Q: This site asks a binder to cover greasy helix and strand surfaces while also accommodating the charged and polar groups around them. What are the molecules?

A: The target is a DUF4358 domain-containing protein from a Clostridiales bacterium, and the binder is a nanobody, numbered sequentially rather than by an antibody scheme. All structures and binding effects here are computed, not measured.

Q: Take this target sequence: MKTTMKKVAAIVMVSAMALAMAACKKGAKKVSVDDFKKACEEVGLTVEDLGGGDGAKEQYEAKNADGSLEVTYVVAEKSDDAKKAFELSSKGTDSLEKLGADVKKSSGKLVVTMEDKIYAAAVYSGDMFLSISASADAEAVKTAKELASKLGI

And this starting nanobody: QVQLQESGGGLVQAGGSLRLSCAASGSTDRIKYTGWYRQAPGKEREQVAGIFRNGLALYADSVKGRFTISRDNDTVYLQMNSLKPEDTAVYYCAAFLRLIPYNGDGYLYWGQGTQVTVSS

This is the structural model for those sequences.
């Protein structure tokens, strides 16, 4: 949530994105479920299959023991729902920028960093939505960055 | 599901202090982050502080050194010292069950707000 003009108001950004959306509808590079699962295992995370529901055909989650690292992979039932989730996440991370986080956005990709305190990324491609979030633990942040690198995001 | 109840607002003279409370109930073990926000008349809502489950606290520049956020179990506090007239606003707490949710309706919950008025 942004309360200042410096984020160019989430409303203004949404209007500009609507005009560019035909060119950016695809989003970022897609990550397959198999690549997601493999990368999670390589960094020591167990992937849980949460099944369908809540507008998703498939949902997977991986997290560490204390929840400081949390990873989600979703295949949406409706083709636009992954994009809508990304747009909601993009708005939600704007307030972290006011608290000192670095927020980088590109077509279908969002990365939020704050030293060793926060790493968050959201990516959509077609019906896929993928998020990585780590907070308040330097090892969780390090692992999140490693996982993002393995996934090419 | 999470319910949040703010308390502790009121009228205070400039230079004074107030302590706001945000009591959470329901599925509180799922809360990852709790933020304090404020909205002054005619302005957009802004986050002033937030705290992660492990106690890591973040602050907006406008309140650093004056406000302290803390957590004791399911209650998050905002200690506000050296209050100024520009701190006058309705203060809200919000609980995030995920930092980056797929579905926003089930992962972000707001309290009803508590008024803080700082007179000069």
């Amino acid at each position: 949530m942004k309360t200042t003009m410096k984020k160019v108001a989430a409303i203004v950004m949404v209007s500009a994105m609507a005009l560019a959306m035909a060119a950016c509808k695809k989003g970022a590079k897609k990550v397959s479920v198999d690549d997601f699962k493999k990368a999670c295992e390589e960094v020591g995370l167990t992937v849980e299959d949460l099944g369908g529901g809540d507008g998703a055909k498939e949902q997977y989650e991986a997290k560490n023991a204390d929840g400081s690292l949390e990873v989600t992979y979703v295949v949406a039932e409706k083709s636009d729902d992954a994009k809508k989730a990304f747009e909601l996440s993009s708005k939600g991370t704007d307030s972290l920028e006011k608290l000192g986080a670095d927020v980088k956005k590109s077509s279908g990709k969002l990365v939020v960093t704050m030293e060793d305190k926060i790493y968050a990324a959201a990516v959509y491609s077609g019906d896929m939505f993928l998020s990585i979030s780590a907070s308040a633990d330097a090892e969780a942040v390090k692992t999140a960055k490693e996982l993002a690198s393995k996934l090419g995001i | 599901q999470v319910q949040l109840q703010e308390s502790g607002g009121g009228l205070v003279q400039a230079g004074g202090s107030l302590r706001l409370s945000c009591a959470a109930s329901g599925s509180t073990d799922r809360i990852k982050y709790t933020g304090w926000y404020r909205q002054a008349p005619g302005k957009e809502r802004e986050q002033v502080a937030g705290i992660f489950r492990n106690g890591l606290a973040l602050y907006a520049d406008s309140v650093k050194g004056r406000f302290t956020i803390s957590r004791d179990n399911d209650t998050v506090y905002l200690q506000m010292n050296s209050l100024k007239p520009e701190d006058t606003a309705v203060y809200y707490c919000a609980a995030f069950l995920r930092l980056i949710p797929y579905n926003g309706d089930g992962y972000l919950y707001w309290g009803q707000g508590t008024q803080v008025t700082v007179s000069s």

Is weaker binding expected from Ile100→Ser, in the nanobody's CDR3?

A: Yes, weaker binding is predicted. Ile100 rests on the target's strand residues Ala120, Ala121, Ala122 and Ser131. Serine only hydrogen-bonds to Ser131, and the pose shifts. A polar bond apparently cannot make up for the lost nonpolar packing.

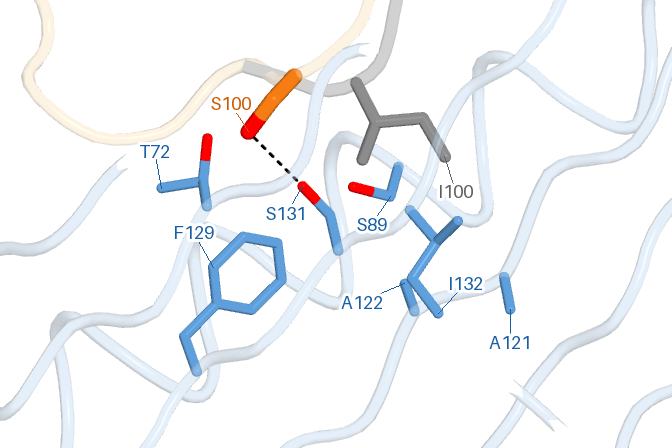
Ile100→Ser near target Ser89, Ala121 and Ser131, with the old side chain gray, the new one orange and target residues blue. These views use one predicted model apiece and draw its polar contacts as dashes; only those that persist from model to model count as bonds in the text.

Q: Is a candidate with Ile100→Phe and Tyr102→Arg, both in CDR3, predicted to hold on as well as the parent sequence?

A: Just as well, by prediction, so the parent stays. Phe100 keeps isoleucine's contacts and adds target Ser89, Thr93 and Leu110. Tyr102 lies against target Val74, Asp81, Ala85 and Phe129 and bonds to the Gly55 backbone; arginine trades these for Thr72 and a salt bridge with Glu61. The pose shifts, and gains may offset losses.

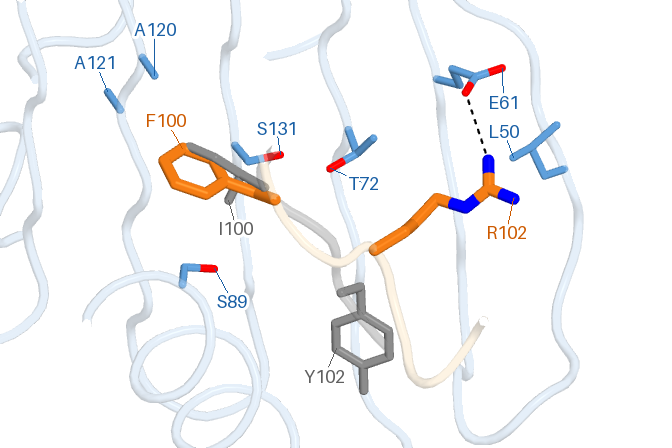
Ile100→Phe and Tyr102→Arg near target Glu61, Thr72, Ser89 and Ala120.

Q: Compare Arg98→His plus Tyr102→Thr with the parent sequence: which is expected to bind more tightly?

A: The parent is predicted to. Its CDR3 Arg98 forms salt bridges with target Glu61 and Glu70, whereas the shorter, mostly neutral histidine only hydrogen-bonds to Glu70. Thr102 touches target Thr72 instead of tyrosine's broad patch, and the pose moves. Either loss could matter.

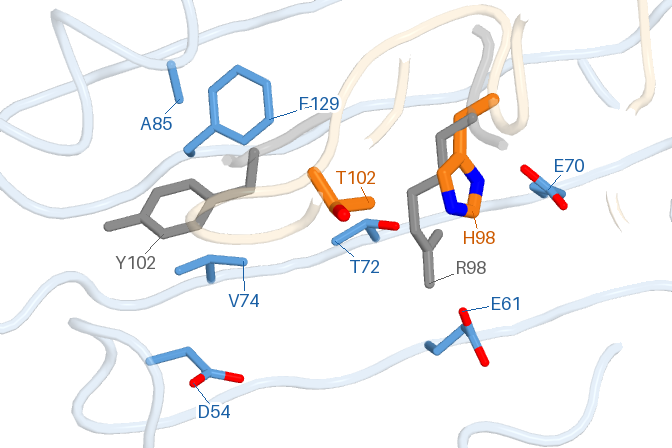
Arg98→His and Tyr102→Thr near target Glu61, Glu70, Thr72 and Phe129.

Q: Is Phe52→Tyr, in CDR2, with Tyr102→Asn predicted to weaken binding?

A: Yes, much weaker binding is expected. In the parent, Phe52 sits against target Ile118, Ser135 and Ala136. The candidate adds a hydroxyl there and removes the ring at 102, but no reliable pose emerges to show which does the harm.

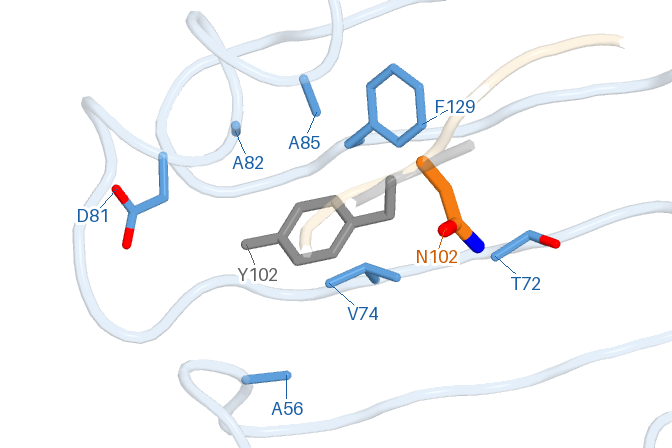
Tyr102→Asn near target Val74, Ala85 and Phe129.

Q: Does the modelled grip survive Leu58→Trp, in CDR2, with Ile100→His?

A: No, it is predicted to be far weaker. The binder's Leu58 normally meets target Leu99 and Met114. Tryptophan might crowd them, and histidine brings polarity to the alanine-rich patch, but the placement is too uncertain to confirm either idea.

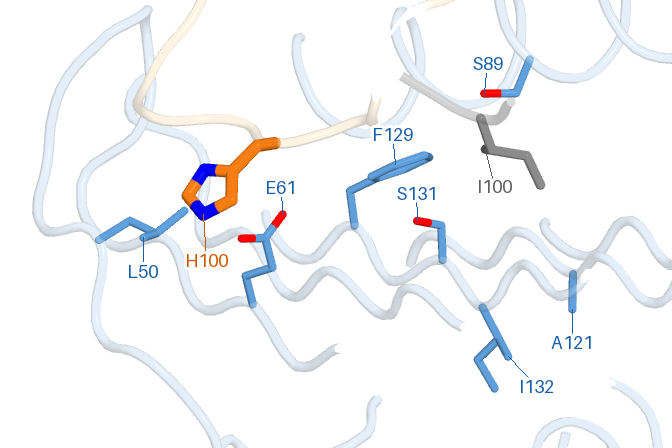
Ile100→His, laid onto the parent's pose, near target Ser89, Ala121 and Ser131.

Q: Which is computed to bind more tightly, the parent sequence or a candidate with CDR3's Leu99→Phe and Tyr102→Val?

A: The parent, by a wide predicted margin. The binder's Leu99 touches target Ser133. This candidate enlarges it while shrinking 102, and has no dependable pose. Losing the ring at 102 is again a suspect, though not an isolated one.

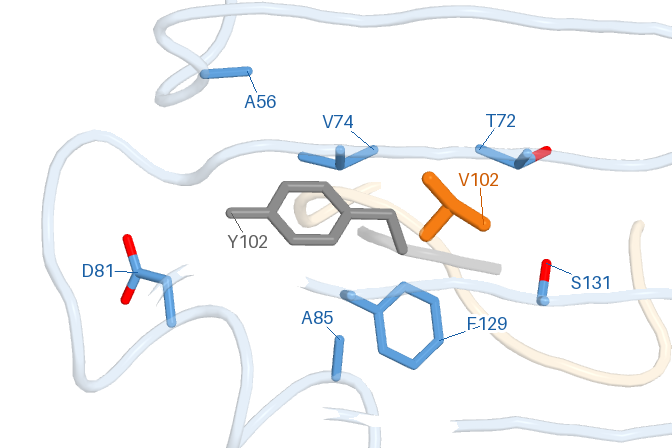
Tyr102→Val near target Val74, Ala85 and Phe129.

Q: Would weaker binding be expected from Ile100→Leu with Tyr102→Trp?

A: No, better binding is predicted, and this becomes the parent sequence. Leu100 stays on target Ala120, Ala121 and Ser131, exchanging Ala122 for Ser89. Trp102 keeps tyrosine's packing, extends it to target Ala56 and Ala76, and bonds to the backbone of Asp54 instead of Gly55. The larger ring plausibly fills this surface better, although the replacements share the credit.

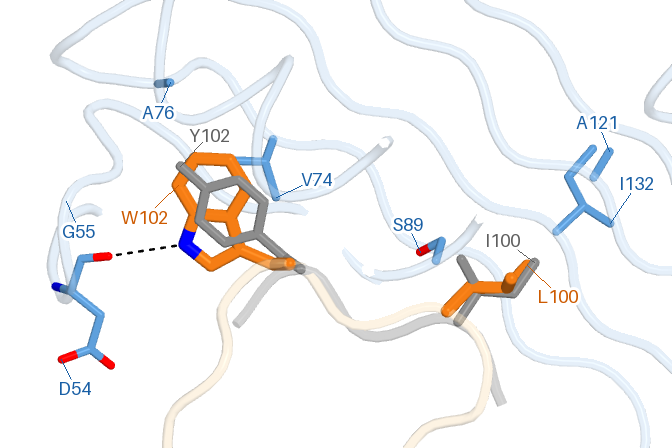
Ile100→Leu and Tyr102→Trp near target Asp54, Val74, Ala76 and Ser89.

Q: Does the modelled binder hold on as well with Leu99→Ile and Leu100→Tyr?

A: No, far less well in the prediction. The binder's Leu99 has no consistent partner in this parent, and isoleucine merely grazes target Ser133. Tyr100 adds target Thr93 and Leu110 to leucine's contacts, while the binder's Arg98 loses its bond to target Thr72. Touching more need not mean fitting better.

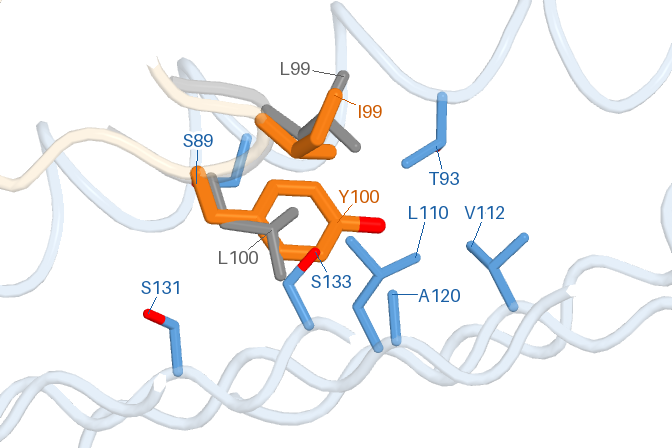
Leu99→Ile and Leu100→Tyr near target Thr93, Leu110 and Ser133.

Q: How does Lys32→Arg, in CDR1, with Leu58→Trp compare with the parent sequence?

A: The parent is predicted to bind far more tightly. Its Lys32 pairs with target Glu70, and arginine would keep the charge, but the candidate settles into no trustworthy pose. Both candidates carrying Trp58 fare this way, suggesting too little room beside target Leu99 and Met114 without proving it.

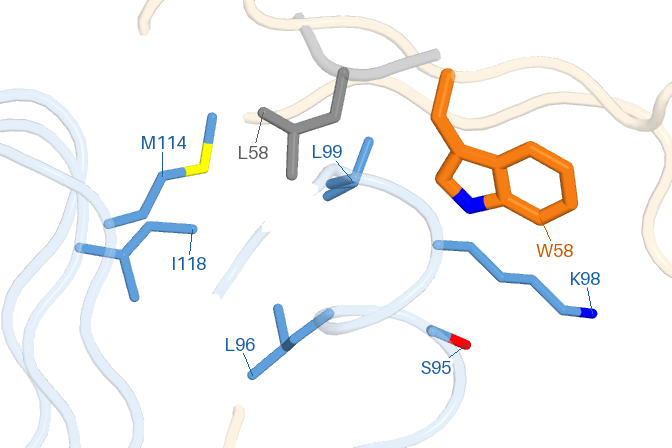
Leu58→Trp near target Leu96, Leu99 and Met114.

Q: Would Leu100→Ser alone be expected to weaken binding?

A: Yes, the predicted loss is large. Serine again bonds to target Ser131, giving up leucine's packing on Ser89, Ala120 and Ala121. The binder's Trp102 also loses its bond to target Asp54. Position 100 seems to need nonpolar bulk, perhaps partly to steady the loop.

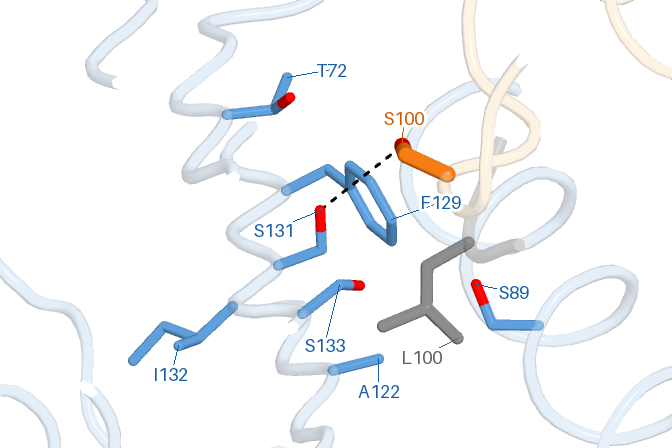
Leu100→Ser near target Ser89, Ala122 and Ser131.

Q: And does Leu100→Tyr alone preserve the predicted hold?

A: No, the computed hold is much weaker, so tyrosine can cause a large loss without Ile99. It keeps leucine's partners, reaches target Leu110 and hydrogen-bonds to Thr93, so its contacts do not explain the result. Burying the hydroxyl or straining the loop may be costly. Size alone is a doubtful explanation, since phenylalanine is tolerated alongside Arg102.

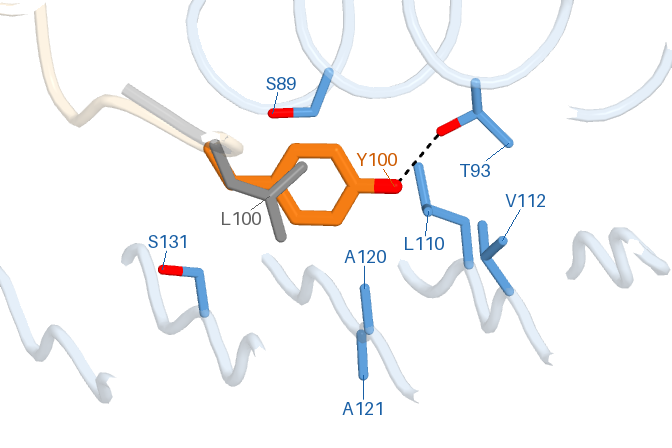
Leu100→Tyr near target Thr93, Leu110 and Ala120.

Q: Which is expected to be tighter, Leu100→Pro with Trp102→Tyr or the parent sequence?

A: The parent, according to the prediction. The pose shifts, with Pro100 leaving the strand patch for target Leu96 and Tyr102 only brushing Ser89. Proline's constrained backbone may reshape CDR3, but its effect cannot be separated from that of the smaller ring.

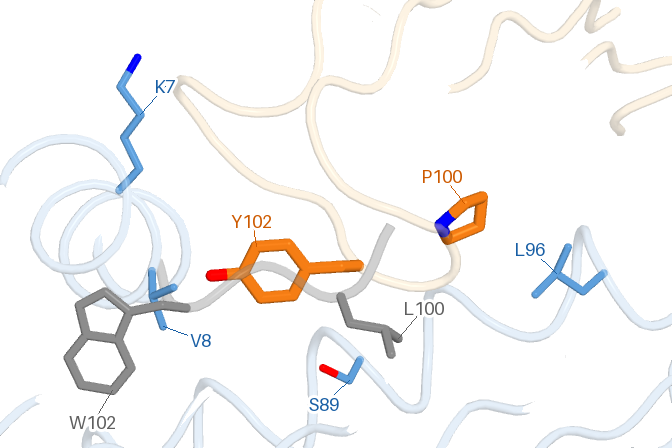
Leu100→Pro and Trp102→Tyr, with the old binder laid onto the new pose, near target Lys7, Val8, Ser89 and Leu96.

Q: Would one anticipate a loss from Asn54→Lys in CDR2 with Asn103→Arg in CDR3?

A: No, better binding is expected, and both pass into the parent sequence. The binder's Asn54 touches target Ala136 and bonds to its backbone; lysine instead forms salt bridges with Asp66 and Asp137. A long, positive side chain suits those acidic loops. Arg103 rests against the target's Asp54, which asparagine only skims.

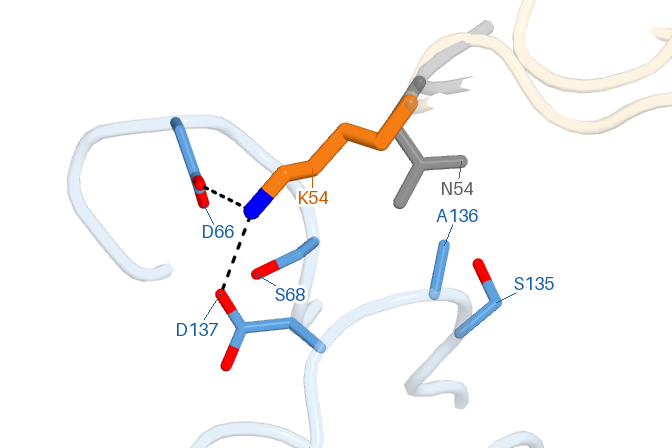
Asn54→Lys near target Asp66, Ala136 and Asp137.

Q: Is the binder predicted to hold on as well after the reversal Arg103→Asn?

A: Yes, about as well by prediction, and the parent keeps arginine. Asparagine returns to glancing contact with target Asp54 and Leu88 at no clear cost. That points to the binder's Lys54 as the main source of the preceding gain.

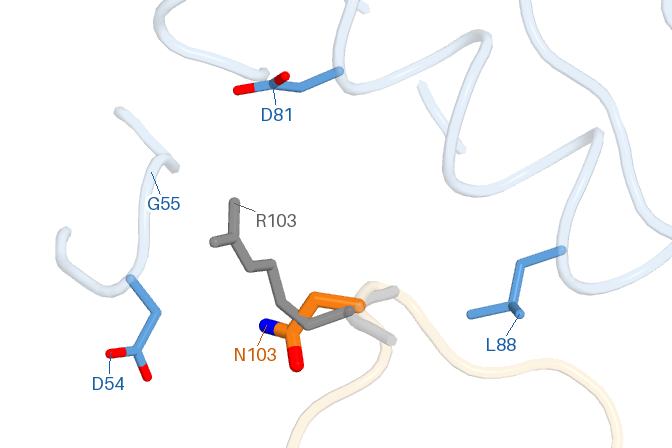
Arg103→Asn near target Asp54 and Leu88.

Q: Compare Lys54→Gly plus Trp102→Tyr with the parent sequence: which is computed to bind more tightly?

A: The parent is predicted to, by far. Glycine abandons the salt bridges to target Asp66 and Asp137 and scarcely reaches Ala136. Tyr102 touches target Thr72, Ala85 and Phe129, but lacks tryptophan's wider packing and its bond to the Asp54 backbone. Both losses may contribute.

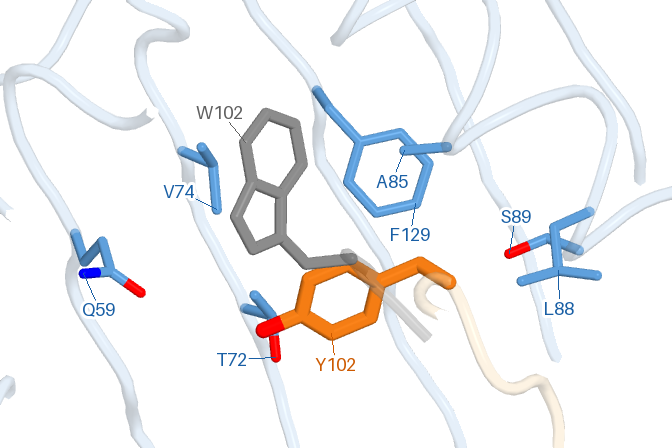
Trp102→Tyr near target Thr72, Val74, Ala85 and Phe129.

Q: Is Arg103→Gln with Tyr107→Arg, also in CDR3, expected to bind less well?

A: Yes, weaker binding is predicted. Gln103 bonds to the backbone of target Asp54, where arginine simply packs. Tyr107 covers the target's helical Leu88, but arginine finds no lasting partner. Because 103 tolerates asparagine, the lost aromatic cover is the likelier cause.

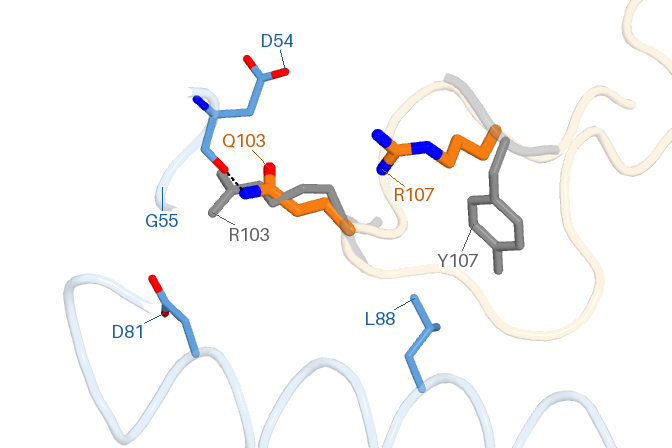
Arg103→Gln and Tyr107→Arg near target Asp54 and Leu88.

Q: Does the computed hold survive Phe96→His, at the base of CDR3?

A: Yes, and it is predicted to improve, making this the parent sequence. Phenylalanine has no regular target contact and histidine only grazes target Ser95, so direct contact explains little. Elsewhere, the binder's Lys32 gains a bond to the target's Gly67 backbone, its Tyr33 meets target Leu96, and its Tyr37 bonds to target Ser95, while some strand contacts lapse. The smaller, more polar ring may let these neighbors settle against the target.

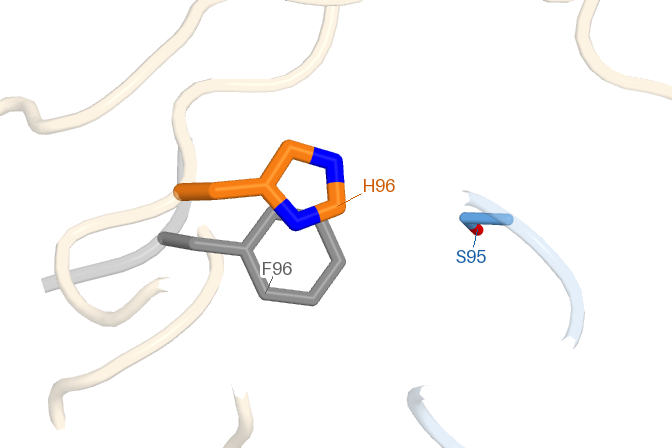
Phe96→His near target Ser95.

Q: Which is predicted to bind more tightly, Lys32→Leu or the parent sequence?

A: The parent, by a large computed margin. Lysine engages both target Glu70 and the Gly67 backbone, and uncharged leucine can do neither. The pose shifts, and the binder's Tyr37 loses its bond to target Ser95. The lysine appears to help position the whole interface.

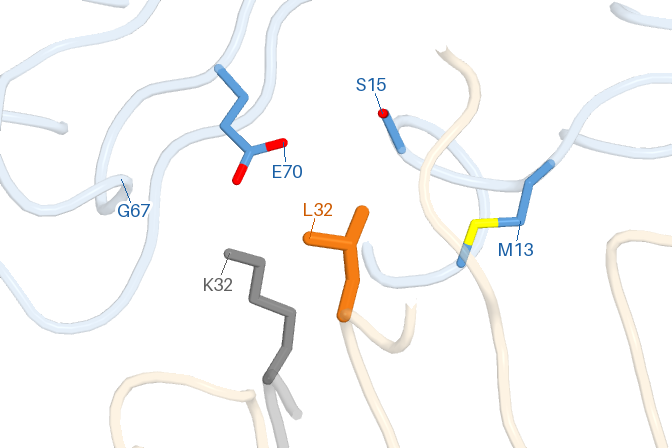
Lys32→Leu near target Gly67 and Glu70.

Q: Which design comes out best overall?

A: The one carrying Asn54→Lys, Phe96→His, Ile100→Leu, Tyr102→Trp and Asn103→Arg. It is predicted to bind far better than the start, with a confidently modelled interface.

Its sequence is: QVQLQESGGGLVQAGGSLRLSCAASGSTDRIKYTGWYRQAPGKEREQVAGIFRKGLALYADSVKGRFTISRDNDTVYLQMNSLKPEDTAVYYCAAHLRLLPWRGDGYLYWGQGTQVTVSS

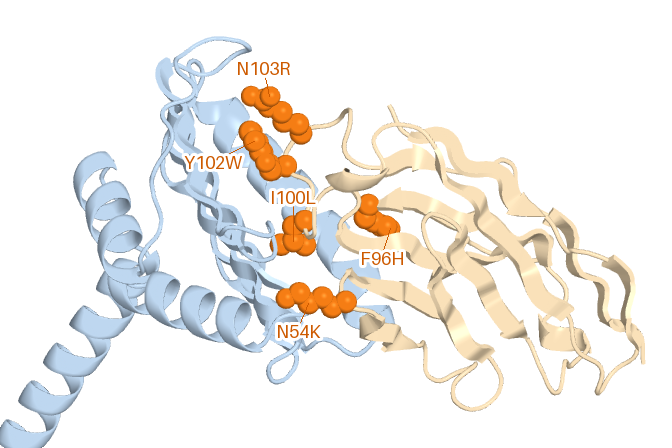
The final complex, with the target pale blue, the binder pale orange and side chains that differ from the start as orange spheres.

Q: What does this target want from a binder?

A: The predictions favor nonpolar packing bordered by positive charges. In CDR3, that means a medium-sized hydrophobic residue such as leucine at 100, finally seated against target Ser89, Gly92, Thr93 and Ala120, and a large aromatic at 102, preferably tryptophan, over target Val74, Ala85 and Phe129. The binder's Phe52 and Leu58, retained throughout, cover the patch around target Leu99, Met114 and Ile118.

For charge, they favor the binder's Lys32 facing target Glu70 and its Lys54 between target Asp66 and Asp137. Its Arg98 also pairs with target Glu70, though it is never replaced alone. Histidine is preferred to phenylalanine at binder position 96, probably indirectly, while 103 seems more forgiving despite its final salt bridge to target Asp54.

The clearest replacements to avoid are serine or tyrosine at 100 and leucine at 32. Tryptophan at 58, proline at 100, small residues at 102, glycine at 54 and arginine at 107 also look unfavorable, although each appears only alongside another change.